Shaping a minibinder against a HEPN domain

A histidine near the start of a helix stood out on the target, a HEPN domain-containing protein from a Planctomycetota bacterium. An 88-residue minibinder gathered aromatic, aliphatic and polar side chains around its ring. Nothing was tested at the bench, so all structures and effects on binding described here were computed predictions.

Target sequence: MKKDVQKHLESAEDFLRESEYLYSGGFFRGTIGRAYYAMFHAATALLLHKGIERSSHHAIISAFGEYLAQPRVVDPKFHKYFIEAFTLRNDCDYLAPFAPEEAQARTTLQRAREFVATCRELCL

Starting binder: QLKGLSPEELKEAKREINSAQTKALFLQYENGYNKETLKKIIKMLEKRKESAKEKFRELWQEVIDEYKPIKDNRDNPRGAFFEELDKL

Modelled complex:
Amino acid sequence: MKKDVQKHLESAEDFLRESEYLYSGGFFRGTIGRAYYAMFHAATALLLHKGIERSSHHAIISAFGEYLAQPRVVDPKFHKYFIEAFTLRNDCDYLAPFAPEEAQARTTLQRAREFVATCRELCL
Amino acid sequence: QLKGLSPEELKEAKREINSAQTKALFLQYENGYNKETLKKIIKMLEKRKESAKEKFRELWQEVIDEYKPIKDNRDNPRGAFFEELDKL
């Protein structure tokens, strides 16, 4: 495994741990933000593993869809999860006073666990 | 700074741009990444550009241009404009 791929997977795991901590403390905006960053880094790692590099959030999500979800390298549900997490993170950052519900945070975190595990498995 | 807009002006526009980016991503999810879907995305973005404030129309053109086809998707510069916008 290349060092840059491994560093992104490690960052994804770190963000998952942070998300889990924030969720347990009732900090649902933070839970969603960290869960999204976990997905972002896991997707970046898998794309890099496949020789694909992009420099923005939108470009990573789009490349994930085109090169991984559409050809069914990953289940297409993960593309949806990624887009929905991106949307919720943006709502938390730019729609004041947006206050996510516990269920939104819990769902986003659970999806991020599955997403990161899938990406890590495929980088092996 | 970007397209002659202040950081405050860029934040004003960014909510609508994020909405458009999200819709484009869902169009790709629902319809695939292909020429027909890109045409739908560009048509949607042109409509938003036409309804936007005059001072934001060049910004919306940059959003549209990030979806223009390139010879090889690996060479796609789709991140450059959005990378700067993400910093705000």

That histidine, H58, met binder residues Q21, L25, Y67 and F82. The binder's first helix ran along the target from Y94 to H79, while its fourth helix lay against target S55 and H57.

The first candidate carried G79D, at a binder loop glycine that only grazed target S55, S56 and A59. It was a better predicted binder, and the change was kept. The aspartate lay against target R54 and S55 and hydrogen-bonded to the side chains and backbones of S55 and S56. A short carboxylate probably suited this loop, where hydroxyls and backbone amides offered donors close together.

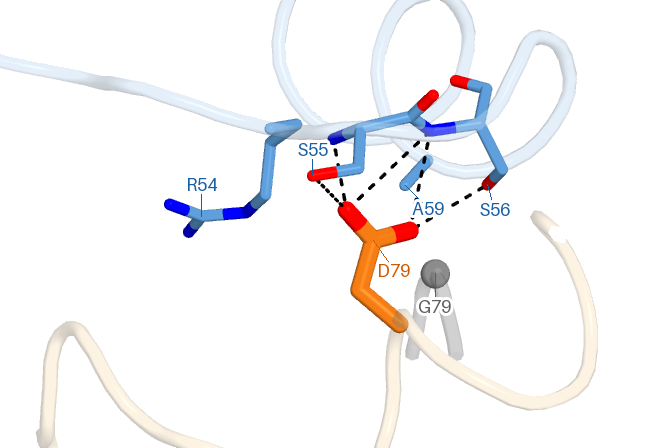
G79D beside target R54, S55, S56 and A59, with the old side chain gray, the new one orange and target residues blue. These views use one predicted model apiece and draw its polar contacts as dashes; a bond that most other predictions lack is treated as absent in the text.

R15M replaced a first-helix arginine in light contact with target Y94 and L95. This was a poorer predicted binder than the best design so far. Methionine touched the same residues just as lightly, and although binder D86 lost contact with target S56, the cause was unclear.

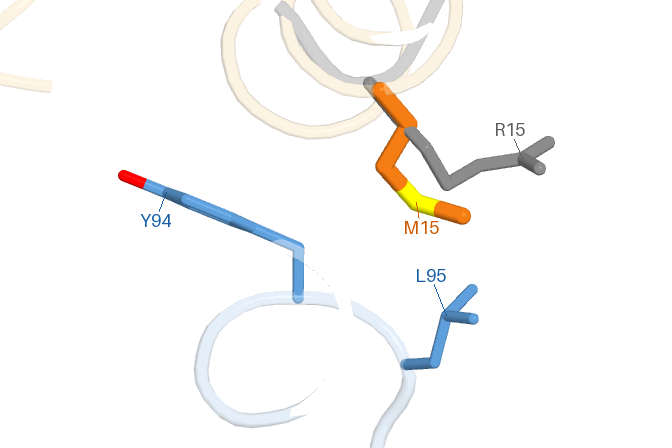
R15M near target Y94 and L95.

Next came L25I, Y29D and D79Y together. In the first helix, L25 nestled among target H58, I61, S62, I83 and F86, and Y29 rested on target H79 and K80; D79 held the target's serine loop. The result was a far poorer predicted binder. It could not be placed reliably on the target, and any of the changes might have been responsible.

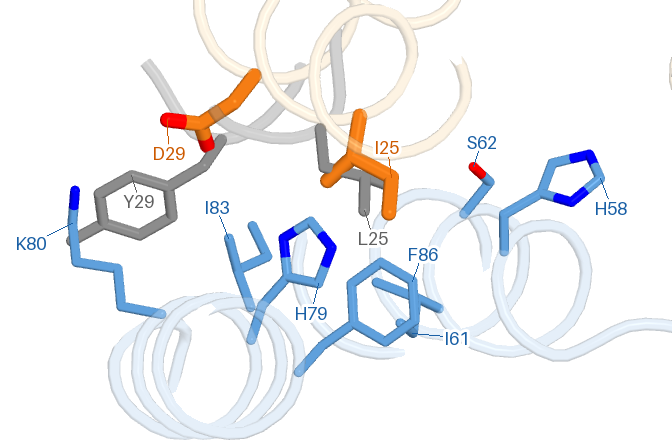
L25I and Y29D with target H58, I61, S62, H79, K80, I83 and F86.

Another candidate combined L25V, at the same leucine, with Y33K and F82S. The binder's loop residue Y33 had touched target E66 and Q70, and F82 in its fourth helix had covered target H58. It too was a far poorer predicted binder, with no dependable binding arrangement. Lost nonpolar contact was a plausible cause, though no single change could be blamed.

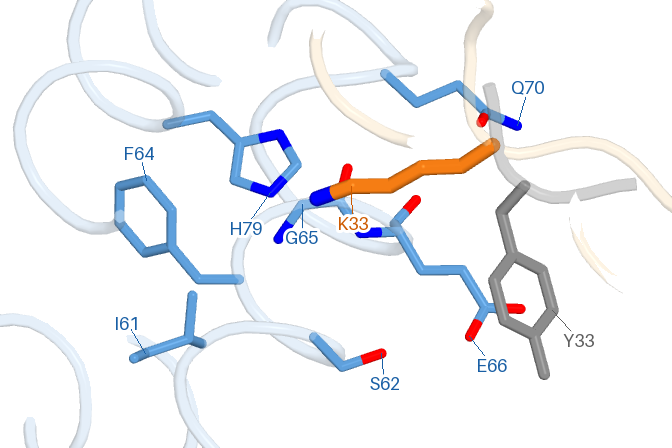
Y33K, laid onto the earlier design's pose, near target S62, G65, E66, Q70 and H79.

K14W, G32T and L88F altered a first-helix lysine lying against target Y94, a loop glycine skimming target Q70, and the terminal leucine, whose backbone hydrogen-bonded to Y94. Together they gave a much poorer predicted binder. Tryptophan still met Y94 and threonine still skimmed Q70, but the terminal bond disappeared, as did binder D79's bonds to the target backbone. A new bond from binder N18 to target N90 evidently did not compensate.

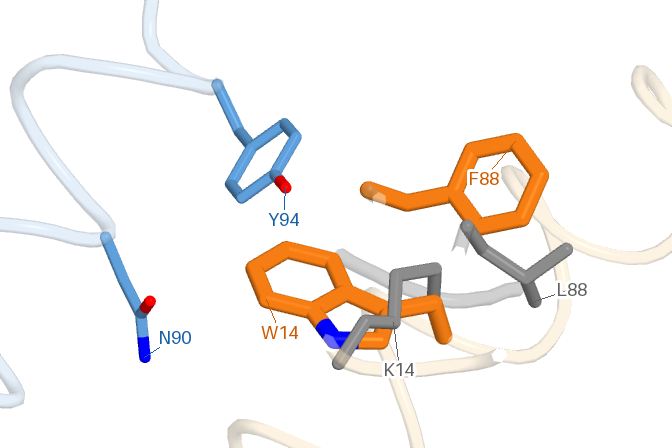
K14W and L88F with target N90 and Y94.

R74L changed a binder loop arginine that had no lasting contact with the target. The candidate was a poorer predicted binder. Leucine made no steady contact either, but the binder shifted and its D79 lost the backbone bonds to target S55 and S56. The arginine may have helped position the loop indirectly.

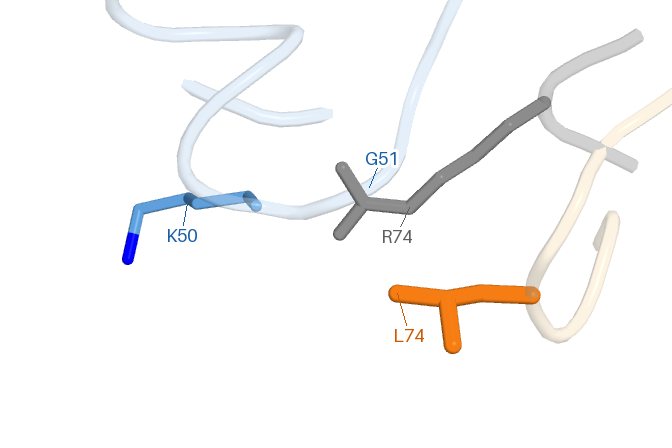
R74L near target K50 and G51, with the old binder laid onto the new pose.

Q21L, Y29I and R74Y replaced the first-helix glutamine against target H58, the tyrosine against target H79 and K80, and the same loop arginine. A far poorer predicted binder resulted. Its placement was too uncertain to reveal which change mattered.

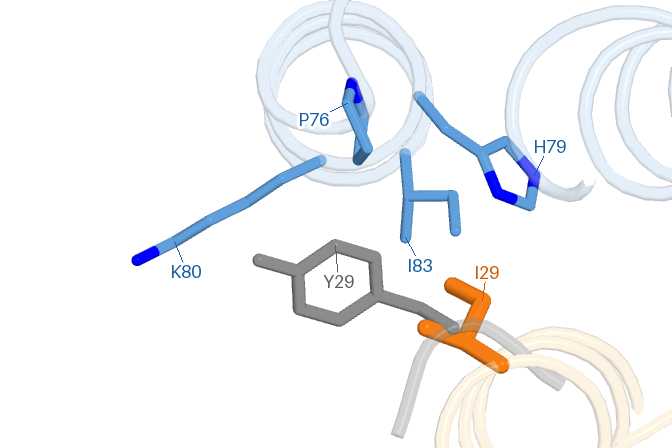
Y29I among target P76, H79, K80 and I83.

D86S shortened a fourth-helix aspartate that touched target S56 and H57 and hydrogen-bonded to the H57 backbone. This alone made a far poorer predicted binder, without a trustworthy pose. Backbone amides at the start of a helix often lack partners, and serine probably had neither the reach nor the charge to serve this one.

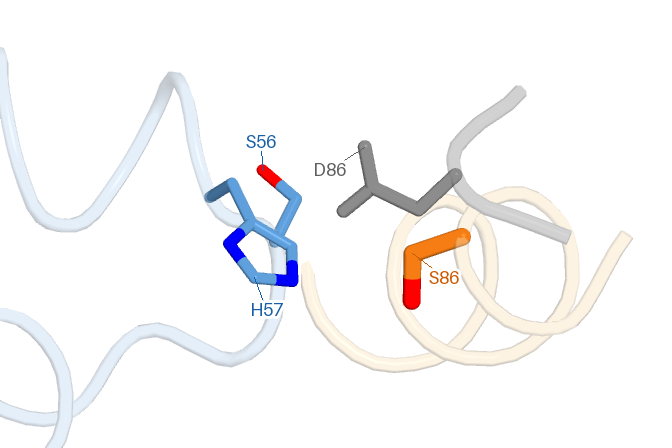
D86S beside target S56 and H57.

L88F was then tried alone, at the terminal residue whose backbone bonded to target Y94. It was about as good a predicted binder as the best design so far and was not kept. The bond survived, as a main-chain bond often can, and binder R15 gained one to the Y94 backbone. The earlier loss therefore seemed to involve K14W, G32T or the combination of changes.

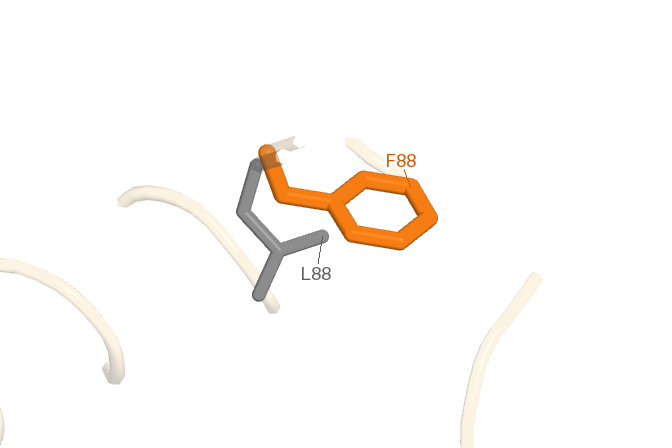
L88F, with no target residue near enough to be drawn.

D86Y put a large ring in place of the aspartate at target S56 and H57. The candidate was a much poorer predicted binder. Tyrosine found no steady partner, and binder Y67 stopped packing against target H58. With both a smaller and a larger residue faring badly, the carboxylate itself appeared important.

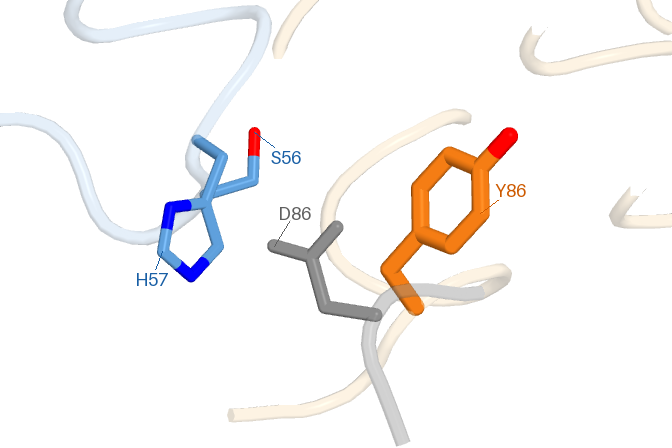
D86Y beside target S56 and H57.

L25I, now by itself, changed the leucine surrounded by target H58, I61, S62, I83 and F86. It produced a far poorer predicted binder with no reliable placement. Isoleucine matches leucine in size but branches nearer the backbone, so shape or helix preference probably mattered. This change could have sufficed to undo the earlier candidate containing it.

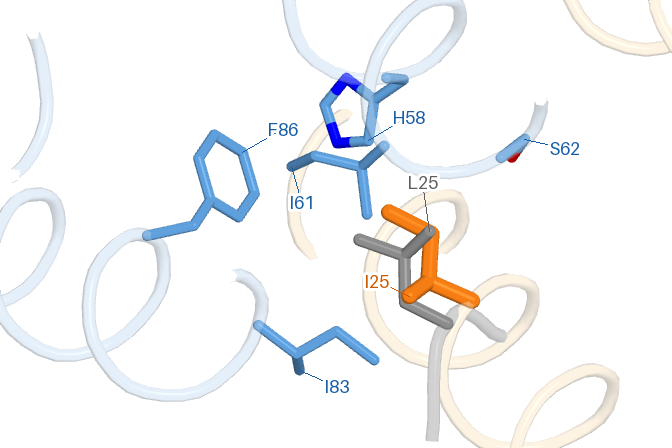
L25I among target H58, I61, S62, I83 and F86.

K14R, Y29F and F82A changed residues that touched, respectively, target Y94, the H79 and K80 pair, and H58. The combination was a far poorer predicted binder. Arginine and phenylalanine retained their predecessors' partners, whereas alanine lost H58, and binder D79 loosened its hold on the serine loop. Removal of the F82 ring was a likely contributor, but it was not tested alone.

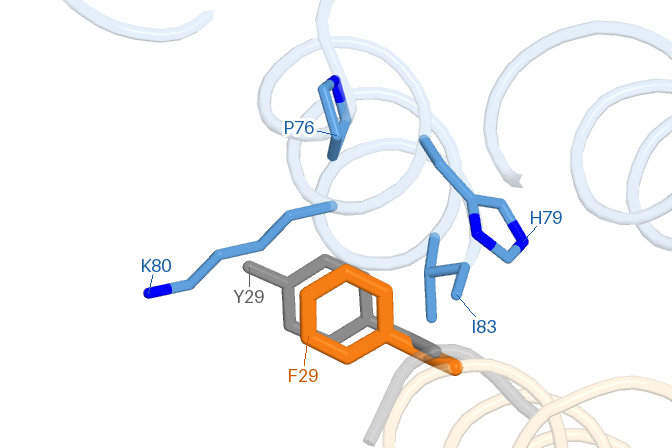
Y29F among target P76, H79, K80 and I83.

Y33I replaced the loop tyrosine that leaned on target E66 and Q70 and bonded through its backbone to Q70. This yielded a poorer predicted binder. Isoleucine kept the bond and touched target G65 and E66, but packing against Q70 was lost, as was binder D86's contact with target S56. The broad ring may have covered this surface better.

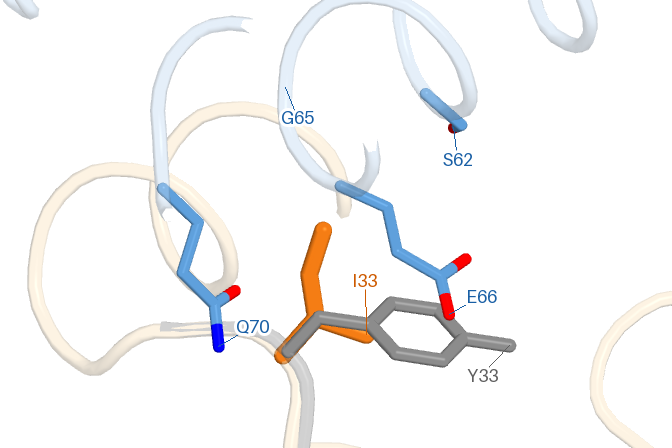
Y33I near target S62, G65, E66 and Q70.

D79E lengthened the aspartate bonded to target S55 and S56 by one carbon. Despite the unchanged charge, it was a poorer predicted binder. Only the bond to the S55 backbone remained, suggesting that the loop favored a carboxylate at aspartate's shorter reach.

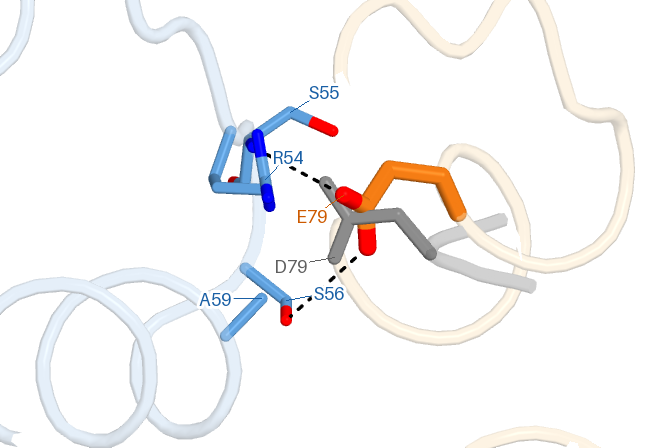
D79E beside target R54, S55, S56 and A59.

K3S, N18Y and S51K came together. Of the old residues, only N18 in the first helix had a steady partner, target N90. The candidate was a better predicted binder, and all three changes joined G79D in the best design so far. Tyrosine spread across target F86, N90 and Y94, while the other new residues stayed out of the interface. Its wider coverage was the likeliest explanation, although its effect was not isolated.

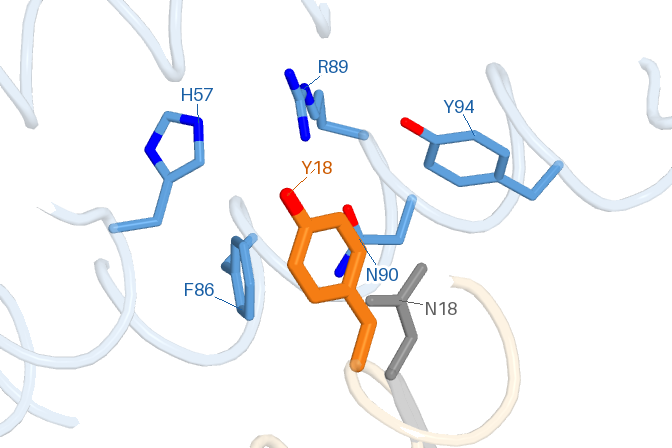
N18Y with target H57, F86, R89, N90 and Y94.

On this new background, Y67D replaced a third-helix tyrosine that both pressed against and hydrogen-bonded to target H58. It made a far poorer predicted binder. Aspartate held no steady contact, the binder moved, and its bonds from K14 to target Y94 and from D79 to the target S55 backbone were lost. The tyrosine probably helped set the binder's orientation.

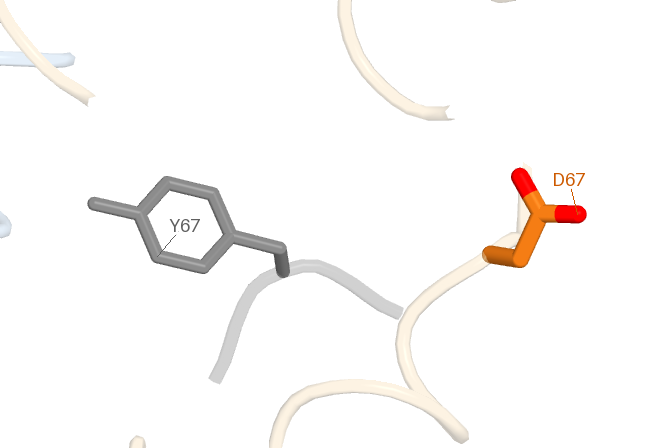
Y67D, with the old binder laid onto the new pose and no target residue near enough to be drawn.

T22S removed a methyl group from a first-helix threonine resting on target T87. This gave a better predicted binder and was carried forward. Serine kept the contact and added a hydrogen bond to T87. Binder Q21 gained target F86 and binder Y29 gained target I83, though binder Q28 and D79 gave up some contacts. The smaller side chain may have let the helix settle more favorably.

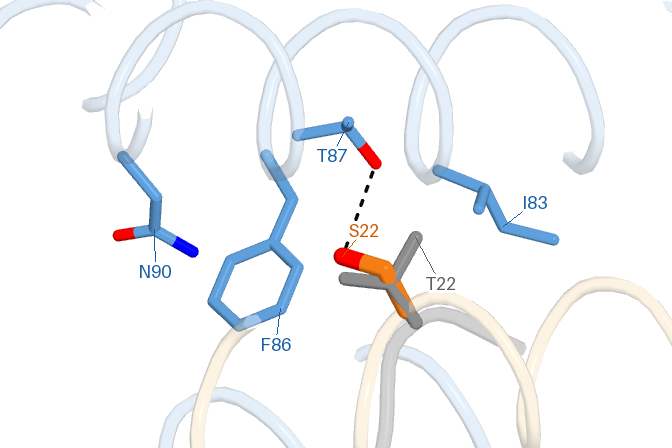
T22S among target I83, F86, T87 and N90.

K14N shortened the lysine that now both lay against and hydrogen-bonded to target Y94. The candidate was a far poorer predicted binder than the best design so far. Asparagine touched Y94 without bonding to it, perhaps for lack of reach, and binder Q21 and Y33 lost packing against target F86 and S62, respectively.

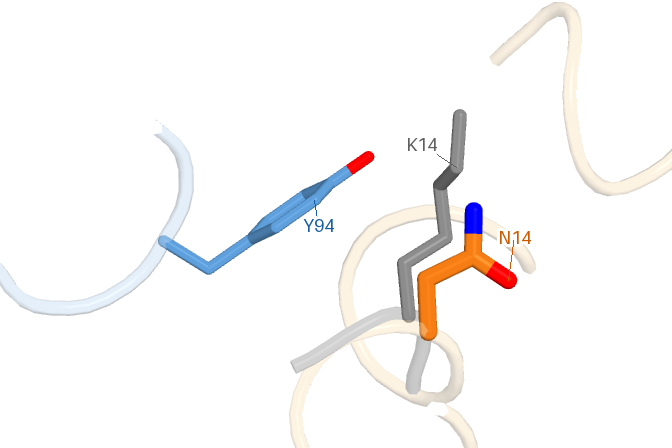
K14N beside target Y94.

K14T put threonine in place of that same lysine on target Y94. It was a poorer predicted binder. Contact with Y94 again survived without the hydrogen bond, and binder Q21 again lost target F86. Lysine's length and amino group thus seemed useful, though the contacts did not clearly explain why asparagine cost more.

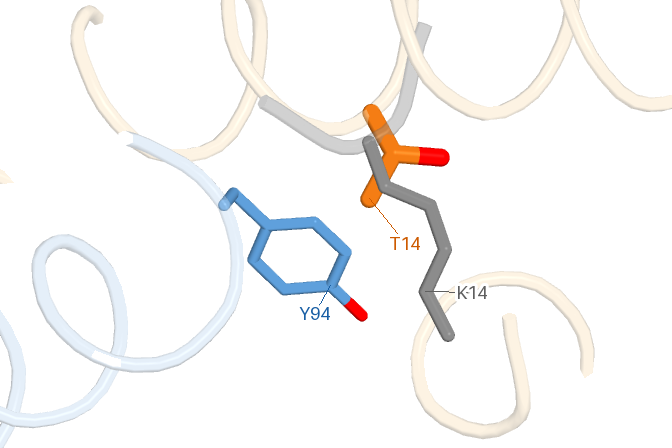
K14T beside target Y94.

The best design overall carried K3S, N18Y, T22S, S51K and G79D. It was a far better predicted binder than the start, with a confidently modelled interface.

Final binder: QLSGLSPEELKEAKREIYSAQSKALFLQYENGYNKETLKKIIKMLEKRKEKAKEKFRELWQEVIDEYKPIKDNRDNPRDAFFEELDKL

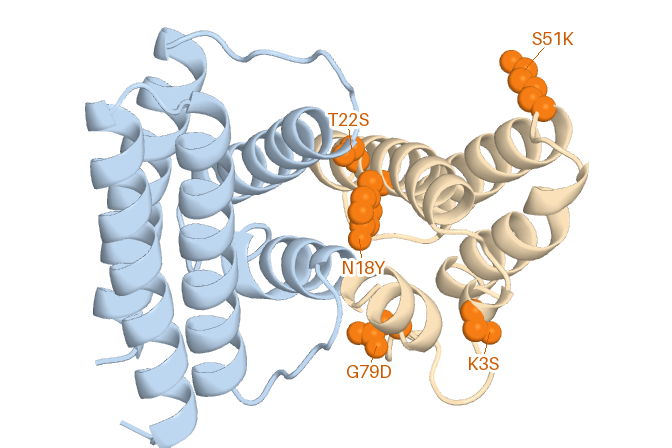
The final complex, with the target pale blue, the binder pale orange and side chains that differ from the start as orange spheres.

For this target, the predictions favored a closely fitted core, with leucine at binder position 25 against target I61, I83 and F86, and tyrosine at 67 and probably phenylalanine at 82 against target H58. They favored aspartates at binder positions 79 and 86 to meet the target backbone from S55 to H57. Along the binder's first helix they preferred lysine at 14 for target Y94, serine at 22 for target T87 and probably tyrosine at 18 across target N90 and Y94, with another tyrosine at loop position 33 over target E66. They argued against branching near the backbone at 25, lengthening the acid at 79, replacing the acid at 86, shortening the lysine at 14 or stripping rings from around target H58. Even the binder's peripheral arginines at 15 and 74 were predicted to serve better than the nonpolar replacements tried singly there.